Interviewer: The target is a beta-lactamase hydrolase-like protein phosphatase-like domain-containing protein from Pseudomonadota.

Target sequence: MDIRVITPEFSAAPQIEATDLPAIADAGYKTLICNRPDGEAPDQTGSDEMAAAAKAAGLTFHLVPFAGMISPETQAAFDAVMDSAEGPVLAYCRSGTRSTTIWALSMARSTESDALISAAAGGGYDLAPMKPMMDARRG

Starting nanobody: QVQLVESGGGLVQPGGRLRLSCAASGFIFSFYSMQWYRQSPGTERELVAAIRYNGKRTDYGDSVKGRFTISRDNAKTTVYLEMNSLKPEDTATYYCSARAIRKNYWGRGTQVTVSS

A model of the two together, with the target as the first chain:
Amino acid sequence: MDIRVITPEFSAAPQIEATDLPAIADAGYKTLICNRPDGEAPDQTGSDEMAAAAKAAGLTFHLVPFAGMISPETQAAFDAVMDSAEGPVLAYCRSGTRSTTIWALSMARSTESDALISAAAGGGYDLAPMKPMMDARRG
Amino acid sequence: QVQLVESGGGLVQPGGRLRLSCAASGFIFSFYSMQWYRQSPGTERELVAAIRYNGKRTDYGDSVKGRFTISRDNAKTTVYLEMNSLKPEDTATYYCSARAIRKNYWGRGTQVTVSS
């Protein structure tokens, strides 16, 4: 598994497997978010299997799937999960990019976009192209 | 350079109140969950209160629930501890802490003494 630490409270990853979840729980994560719609790849572990494995490992699981543009409804669902989550949080999608993007947009209302871009870069994600969207959320 | 600087400690009578502040610098404050710990001589440091990075979740030690309130102001990069109904057993050095990936950062502490 390939966990990309973004902040002390949030990490992203490419697709993870049900067998990774005990180690994720042992590493101190409390909440797992799947941002990947089911069926994107033929060998993709589905969200139902991941939810069951997360419960067995003592992790809280949330499914907030999206591809392409993030709808206001999807952003609100992600924000609500982050507001209620017992941390730290791990989110995954195909590469971790969608997970890191929606996280950055969630934080952008209260955090400068340059700080978010720098944190994402520390995990290997280039969010510089998203700066205008983050700045728009800041107000 | 991470710095956490506590203030607001002092001598107070039983039943009194104090407000502790912790000014933080050297890191992006809104990324960090913050805590208050306390320690009396001869004892282990104990968690008093914790607040999540976004302020949406708080936790308290059993001995202070209902009497103490943790809060944060991300614009001022400051975390607070409102202490009400103080008791002699609350006497301790109070430490501010920020959770980090490899280790917590700690302030130098501020003394609270509850005595008649």
């Amino acid at each position: 598994m390939d966990i990309r630490v973004i902040t002390p409270e949030f990490s992203a990853a490419p697709q993870i497997e049900a067998t990774d979840l005990p180690a994720i729980a042992d590493a101190g994560y409390k909440t797992l978010i799947c941002n990947r719609p089911d069926g994107e790849a033929p060998d993709q572990t589905g969200s139902d299997e991941m939810a069951a494995a997360a419960k067995a490992a003592g992790l809280t699981f949330h499914l907030v799937p999206f591809a392409g543009m993030i709808s206001p409804e999807t952003q609100a669902a992600f924000d609500a999960v982050m507001d209620s989550a017992e941390g730290p949080v791990l989110a995954y999608c195909r590469s971790g990019t969608r997970s890191t993007t929606i996280w950055a947009l969630s934080m952008a209302r209260s955090t400068e976009s340059d700080a978010l871009i720098s944190a994402a870069a520390g995990g290997g994600y280039d969010l510089a192209p998203m700066k205008p969207m983050m700045d728009a959320r800041r107000g | 350079q991470v710095q956490l600087v506590e203030s607001g400690g002092g001598l107070v009578q039983p039943g009194g109140r104090l407000r502790l502040s912790c000014a933080a610098s050297g890191f992006i404050f809104s990324f960090y969950s913050m805590q208050w710990y306390r320690q009396s001589p001869g004892t282990e440091r104990e968690l008093v209160a914790a607040i999540r990075y976004n302020g949406k979740r708080t936790d308290y030690g059993d001995s202070v629930k209902g009497r103490f309130t943790i809060s944060r102001d991300n614009a001022k990069t400051t975390v607070y501890l409102e202490m009400n109904s103080l008791k002699p057993e609350d006497t301790a050095t109070y430490y501010c802490s920020a959770r980090a990936i490899r280790k917590n950062y700690w302030g130098r502490g501020t003394q609270v003494t509850v005595s008649s």

The structures and binding effects discussed here, however plausible, are computed rather than measured. What does F31Y/Y53F do to the nanobody?

Designer: It ranks far worse than the start. In CDR1, Phe31 nestles among the target's Thr7, Trp103, Met107, Thr111, Leu116 and Ala119. Tyrosine gains a hydrogen bond to the target's Ala115 backbone but loses Trp103, Thr111 and Leu116. In CDR2, Phe53 keeps its predecessor's contacts and adds target Met82. Position 31 looks the likelier cause, though the changes come together.

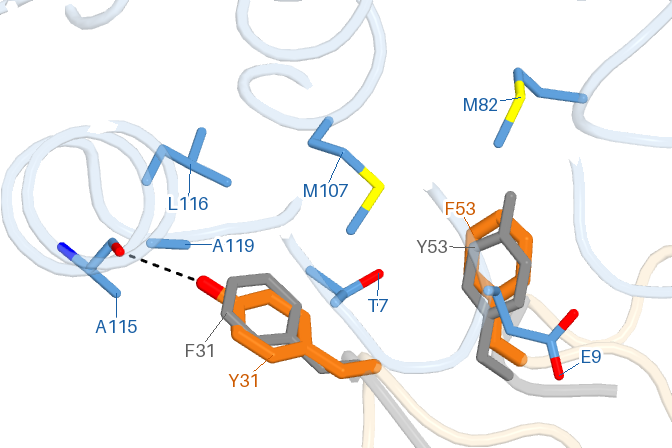
F31Y/Y53F near target Thr7, Met82, Met107 and Ala115, with old side chains gray, new ones orange and target residues blue. Dashes in these pictures mark polar contacts in a single prediction; only those that persist from model to model count as bonds in the text.

Interviewer: What about N54R, in CDR2?

Designer: It ranks better and becomes the running best. Asparagine only grazes the target's helical Met82 and Asp83. Arginine rests against both, forms a salt bridge with Asp83 and hydrogen-bonds to target Ser106 and its backbone. Its reach and positive charge seem to suit this acidic spot.

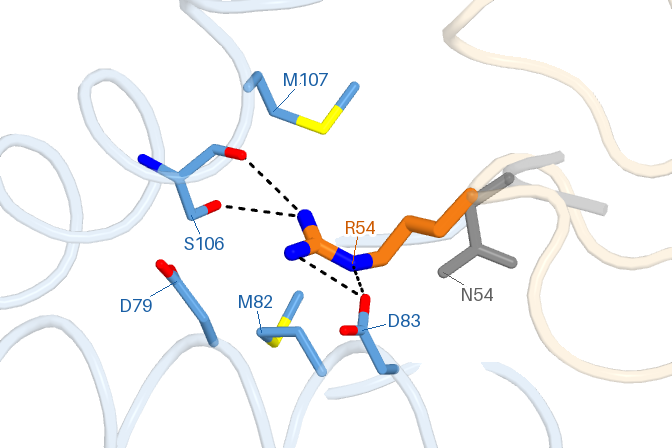
N54R beside target Met82, Asp83 and Ser106.

Interviewer: With Arg54 in place, how does S30R/F31L fare?

Designer: It is predicted to impair binding greatly. Arg30 trades serine's hydrogen bond to target Thr111 for contact with neighbouring Ser110, while Leu31 keeps only Thr7 of phenylalanine's target partners. Either loss could be responsible.

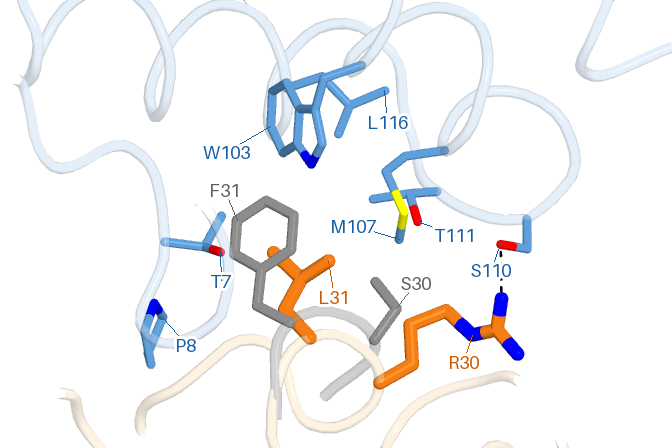
S30R/F31L near target Thr7, Trp103, Ser110 and Thr111.

Interviewer: And S33A, in CDR1?

Designer: That variant ranks worse. Alanine still touches target Glu9 but lacks the hydroxyl that hydrogen-bonds to it. The binder's Arg99 gains a salt bridge to Glu9, apparently not enough to compensate here.

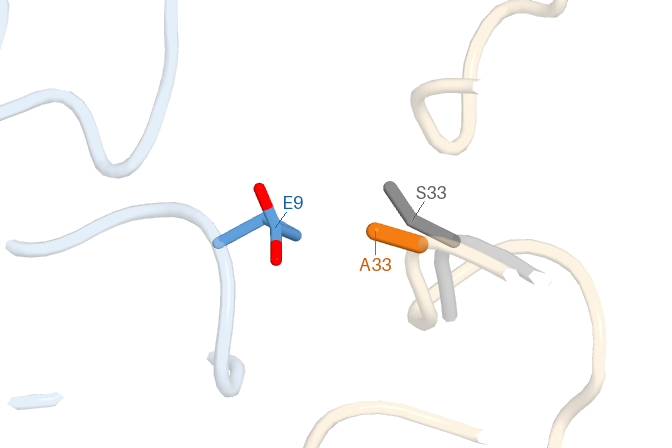
S33A beside target Glu9.

Interviewer: What happens with S30G?

Designer: It ranks far worse. Glycine gives up the hydrogen bond to target Thr111 and only brushes target Met107. This suggests the serine hydroxyl matters, though glycine may also loosen the loop.

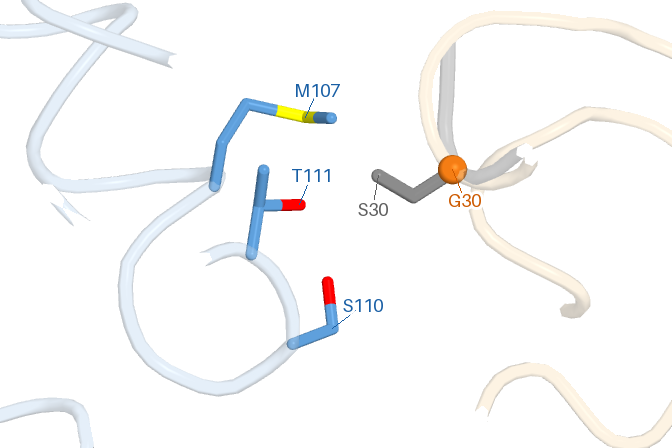
S30G near target Met107, Ser110 and Thr111.

Interviewer: How about R57S, in CDR2?

Designer: Predicted binding is greatly impaired. Arg57 lies along Glu86 in a target loop and pairs with its charge, whereas serine makes no lasting contact. The binder's Arg52 also loses its salt bridge to target Glu9, so the damage may spread.

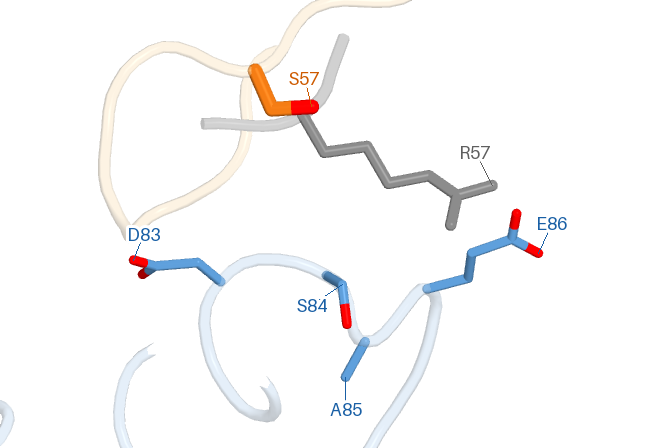
R57S beside target Ser84, Ala85 and Glu86.

Interviewer: And R54S?

Designer: It ranks worse than the running best. Serine scarcely reaches target Asp83, and the salt bridge and the bonds to target Ser106 vanish. Like the original asparagine, it is uncharged and probably too short.

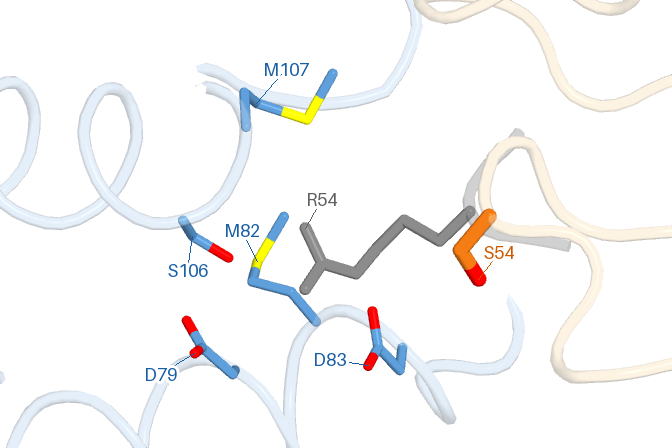
R54S near target Met82, Asp83 and Ser106.

Interviewer: What does I28W/R57H do?

Designer: The pair ranks far worse. In CDR1, Trp28 touches target Ala115 as isoleucine does, but His57 loses the salt bridge to target Glu86. The bond from binder Ser30 to target Thr111 also goes, as does the packing of binder Arg54 and Lys56 against target Asp83. Neither change can be singled out.

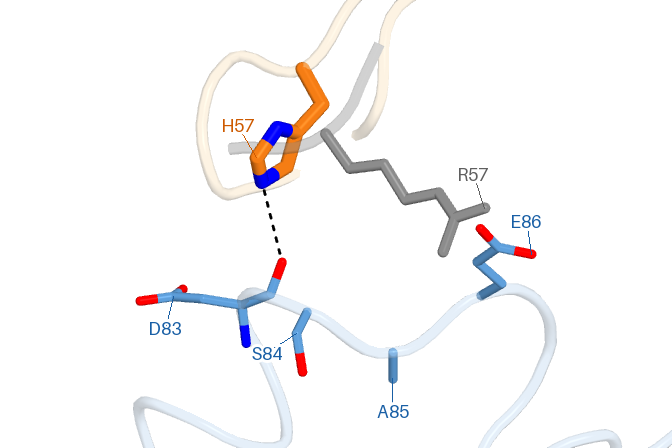
R57H near target Asp83 and Glu86.

Interviewer: Where does K56N, in CDR2, land?

Designer: It ranks worse. Asparagine keeps lysine's contact with target Asp83 and even adds a hydrogen bond to its backbone. However, binder Arg52 exchanges target Glu9 and Gly87 for other backbone partners, which may outweigh that gain.

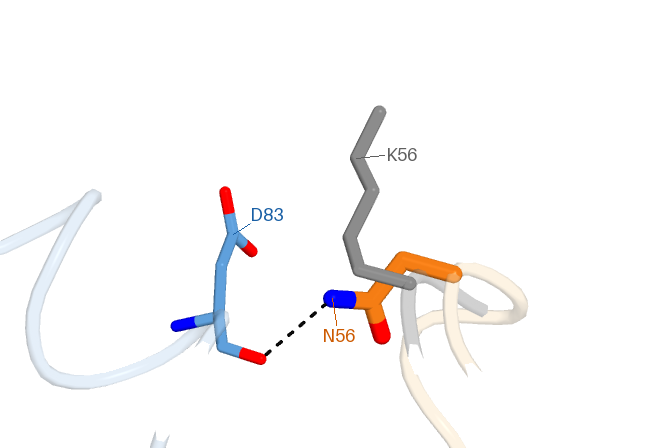
K56N beside target Asp83.

Interviewer: What about S33A/R52N?

Designer: Together they are predicted to improve binding, and both join Arg54 in the running best. Asn52, in CDR2, gives up arginine's contacts with target Glu9 and Gly87 and bonds to the target's Asp83 backbone. Arg99, in CDR3, takes over both the Glu9 salt bridge and the Gly87 backbone bond, while Ala33 rests against Glu9. Since S33A alone ranks worse, the benefit presumably comes from R52N or from the combination.

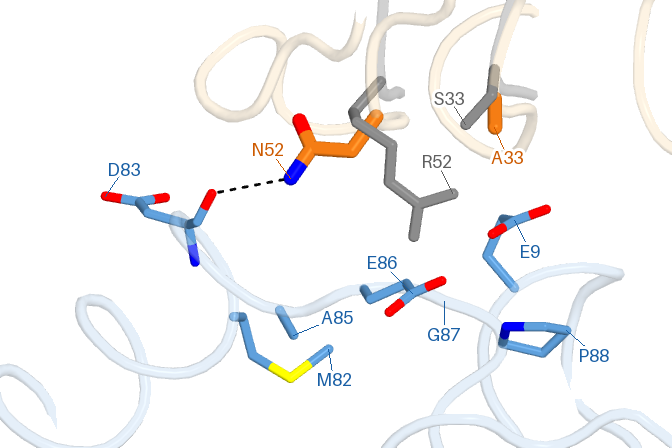
S33A/R52N near target Glu9, Asp83 and Gly87.

Interviewer: From there, how does N52L/R54T do?

Designer: It ranks far worse. Leu52 touches target Asp83, but its side chain cannot hydrogen-bond. Thr54 loses the salt bridge to Asp83 and the bonds to target Ser106. Both changes remove polar links, and both may contribute.

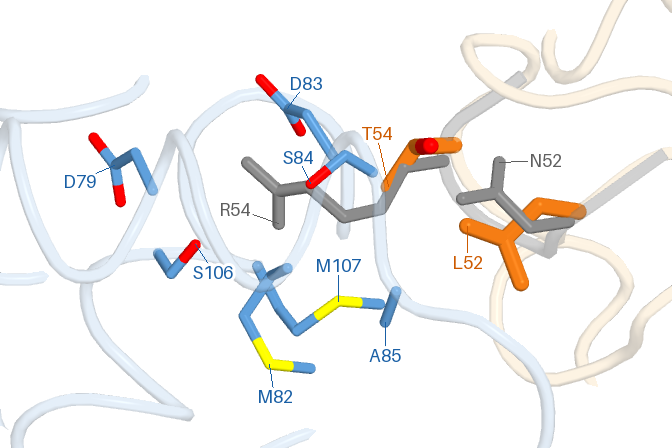
N52L/R54T near target Met82, Asp83 and Ser106.

Interviewer: And R57Q/R99Y?

Designer: This also ranks far worse, and no reliable bound arrangement emerges, so its contacts cannot be read. In the running best, Arg57 engages target Ser84 and Glu86, and Arg99 pairs with target Glu9. Removing both positive charges from this acidic surface is a plausible cause.

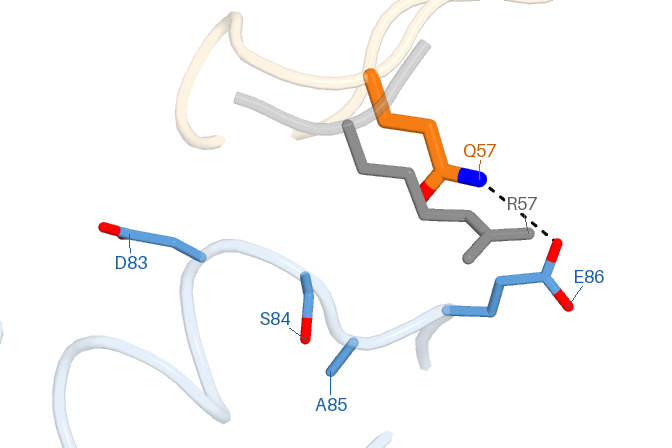
R57Q with target Ser84 and Glu86.

Interviewer: What comes of I28K?

Designer: It is predicted to impair binding severely. Isoleucine only skims target Ala115 here, and lysine gains a salt bridge to target Glu112. Yet binder Ser30 loses its bond to target Thr111, and binder Arg54 its bond to the target's Ser106 backbone. The new pairing may pull the nanobody out of position.

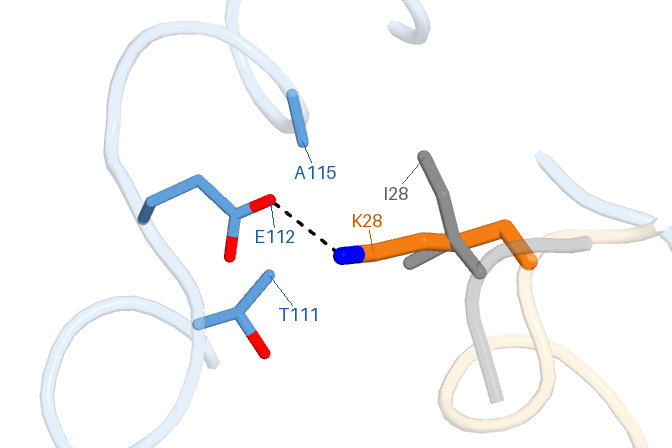
I28K near target Thr111, Glu112 and Ala115.

Interviewer: How does F31L fare by itself?

Designer: It ranks far worse. Leucine retains target Thr7 but loses the rest of the patch, including Trp103, Met107 and Leu116, and binder Ser30 loses its hydrogen bond. Hydrophobicity alone seems insufficient without the broad, flat ring.

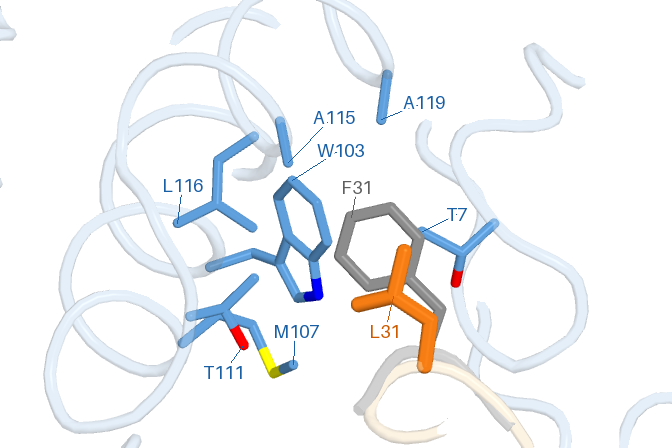
F31L among target Thr7, Trp103, Met107 and Leu116.

Interviewer: And Y53F by itself?

Designer: It ranks better and is kept. Both rings contact target Glu9, Met82 and Met107, so the local contacts do not explain the gain, though the methionines may prefer a less polar neighbour. Elsewhere, binder Asn52 adds a bond to the target's Ala85 backbone, and binder Arg57 regains its salt bridge to target Glu86. This points to F31Y as the liability in F31Y/Y53F, although the background differs.

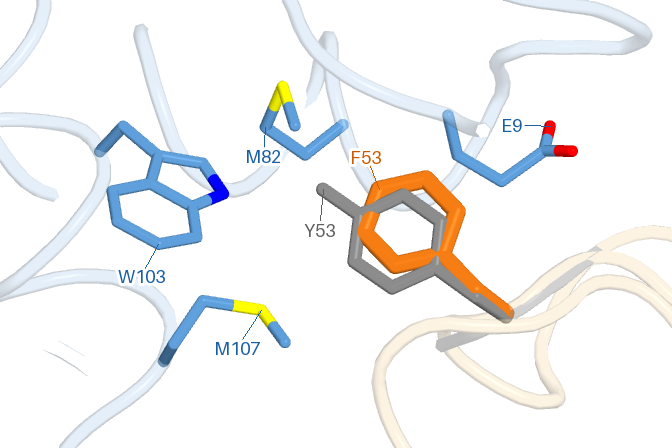
Y53F beside target Glu9, Met82 and Met107.

Interviewer: Which design is best overall?

Designer: The one carrying S33A/R52N/Y53F/N54R. It ranks far better than the start, and its interface is predicted with confidence.

Its sequence: QVQLVESGGGLVQPGGRLRLSCAASGFIFSFYAMQWYRQSPGTERELVAAINFRGKRTDYGDSVKGRFTISRDNAKTTVYLEMNSLKPEDTATYYCSARAIRKNYWGRGTQVTVSS

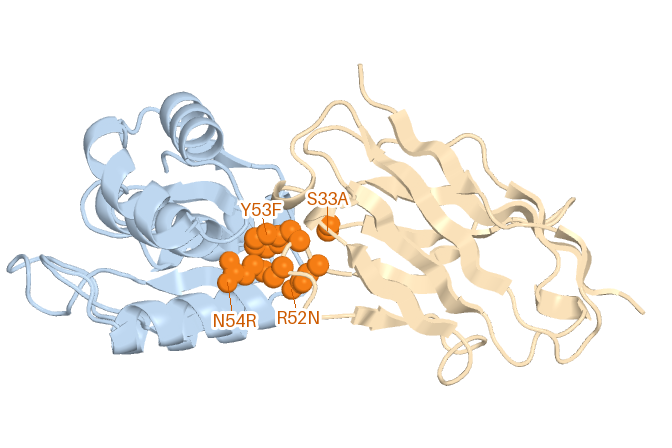
The whole final complex, with the target pale blue, the binder pale orange and the S33A/R52N/Y53F/N54R side chains as orange spheres.

Interviewer: So what does this target want from a binder?

Designer: The predictions favor phenylalanine at binder positions 31 and 53, against the largely hydrophobic surface around target Met107, with Ser30 bonding to target Thr111. They also favor long, positive side chains facing the target's acids: binder Arg54 at Asp83, Arg57 at Glu86 and probably Arg99 at Glu9, though Arg99 is never changed alone. Binder Asn52 supplies hydrogen bonds to the target backbone, and Ala33 is favored only alongside it.

They disfavor leucine and probably tyrosine at 31, losing the hydroxyl at 30, shortening those arginines, and placing lysine at 28 or asparagine at 56. Those last two suggest that a new polar contact is a poor trade when established ones break elsewhere.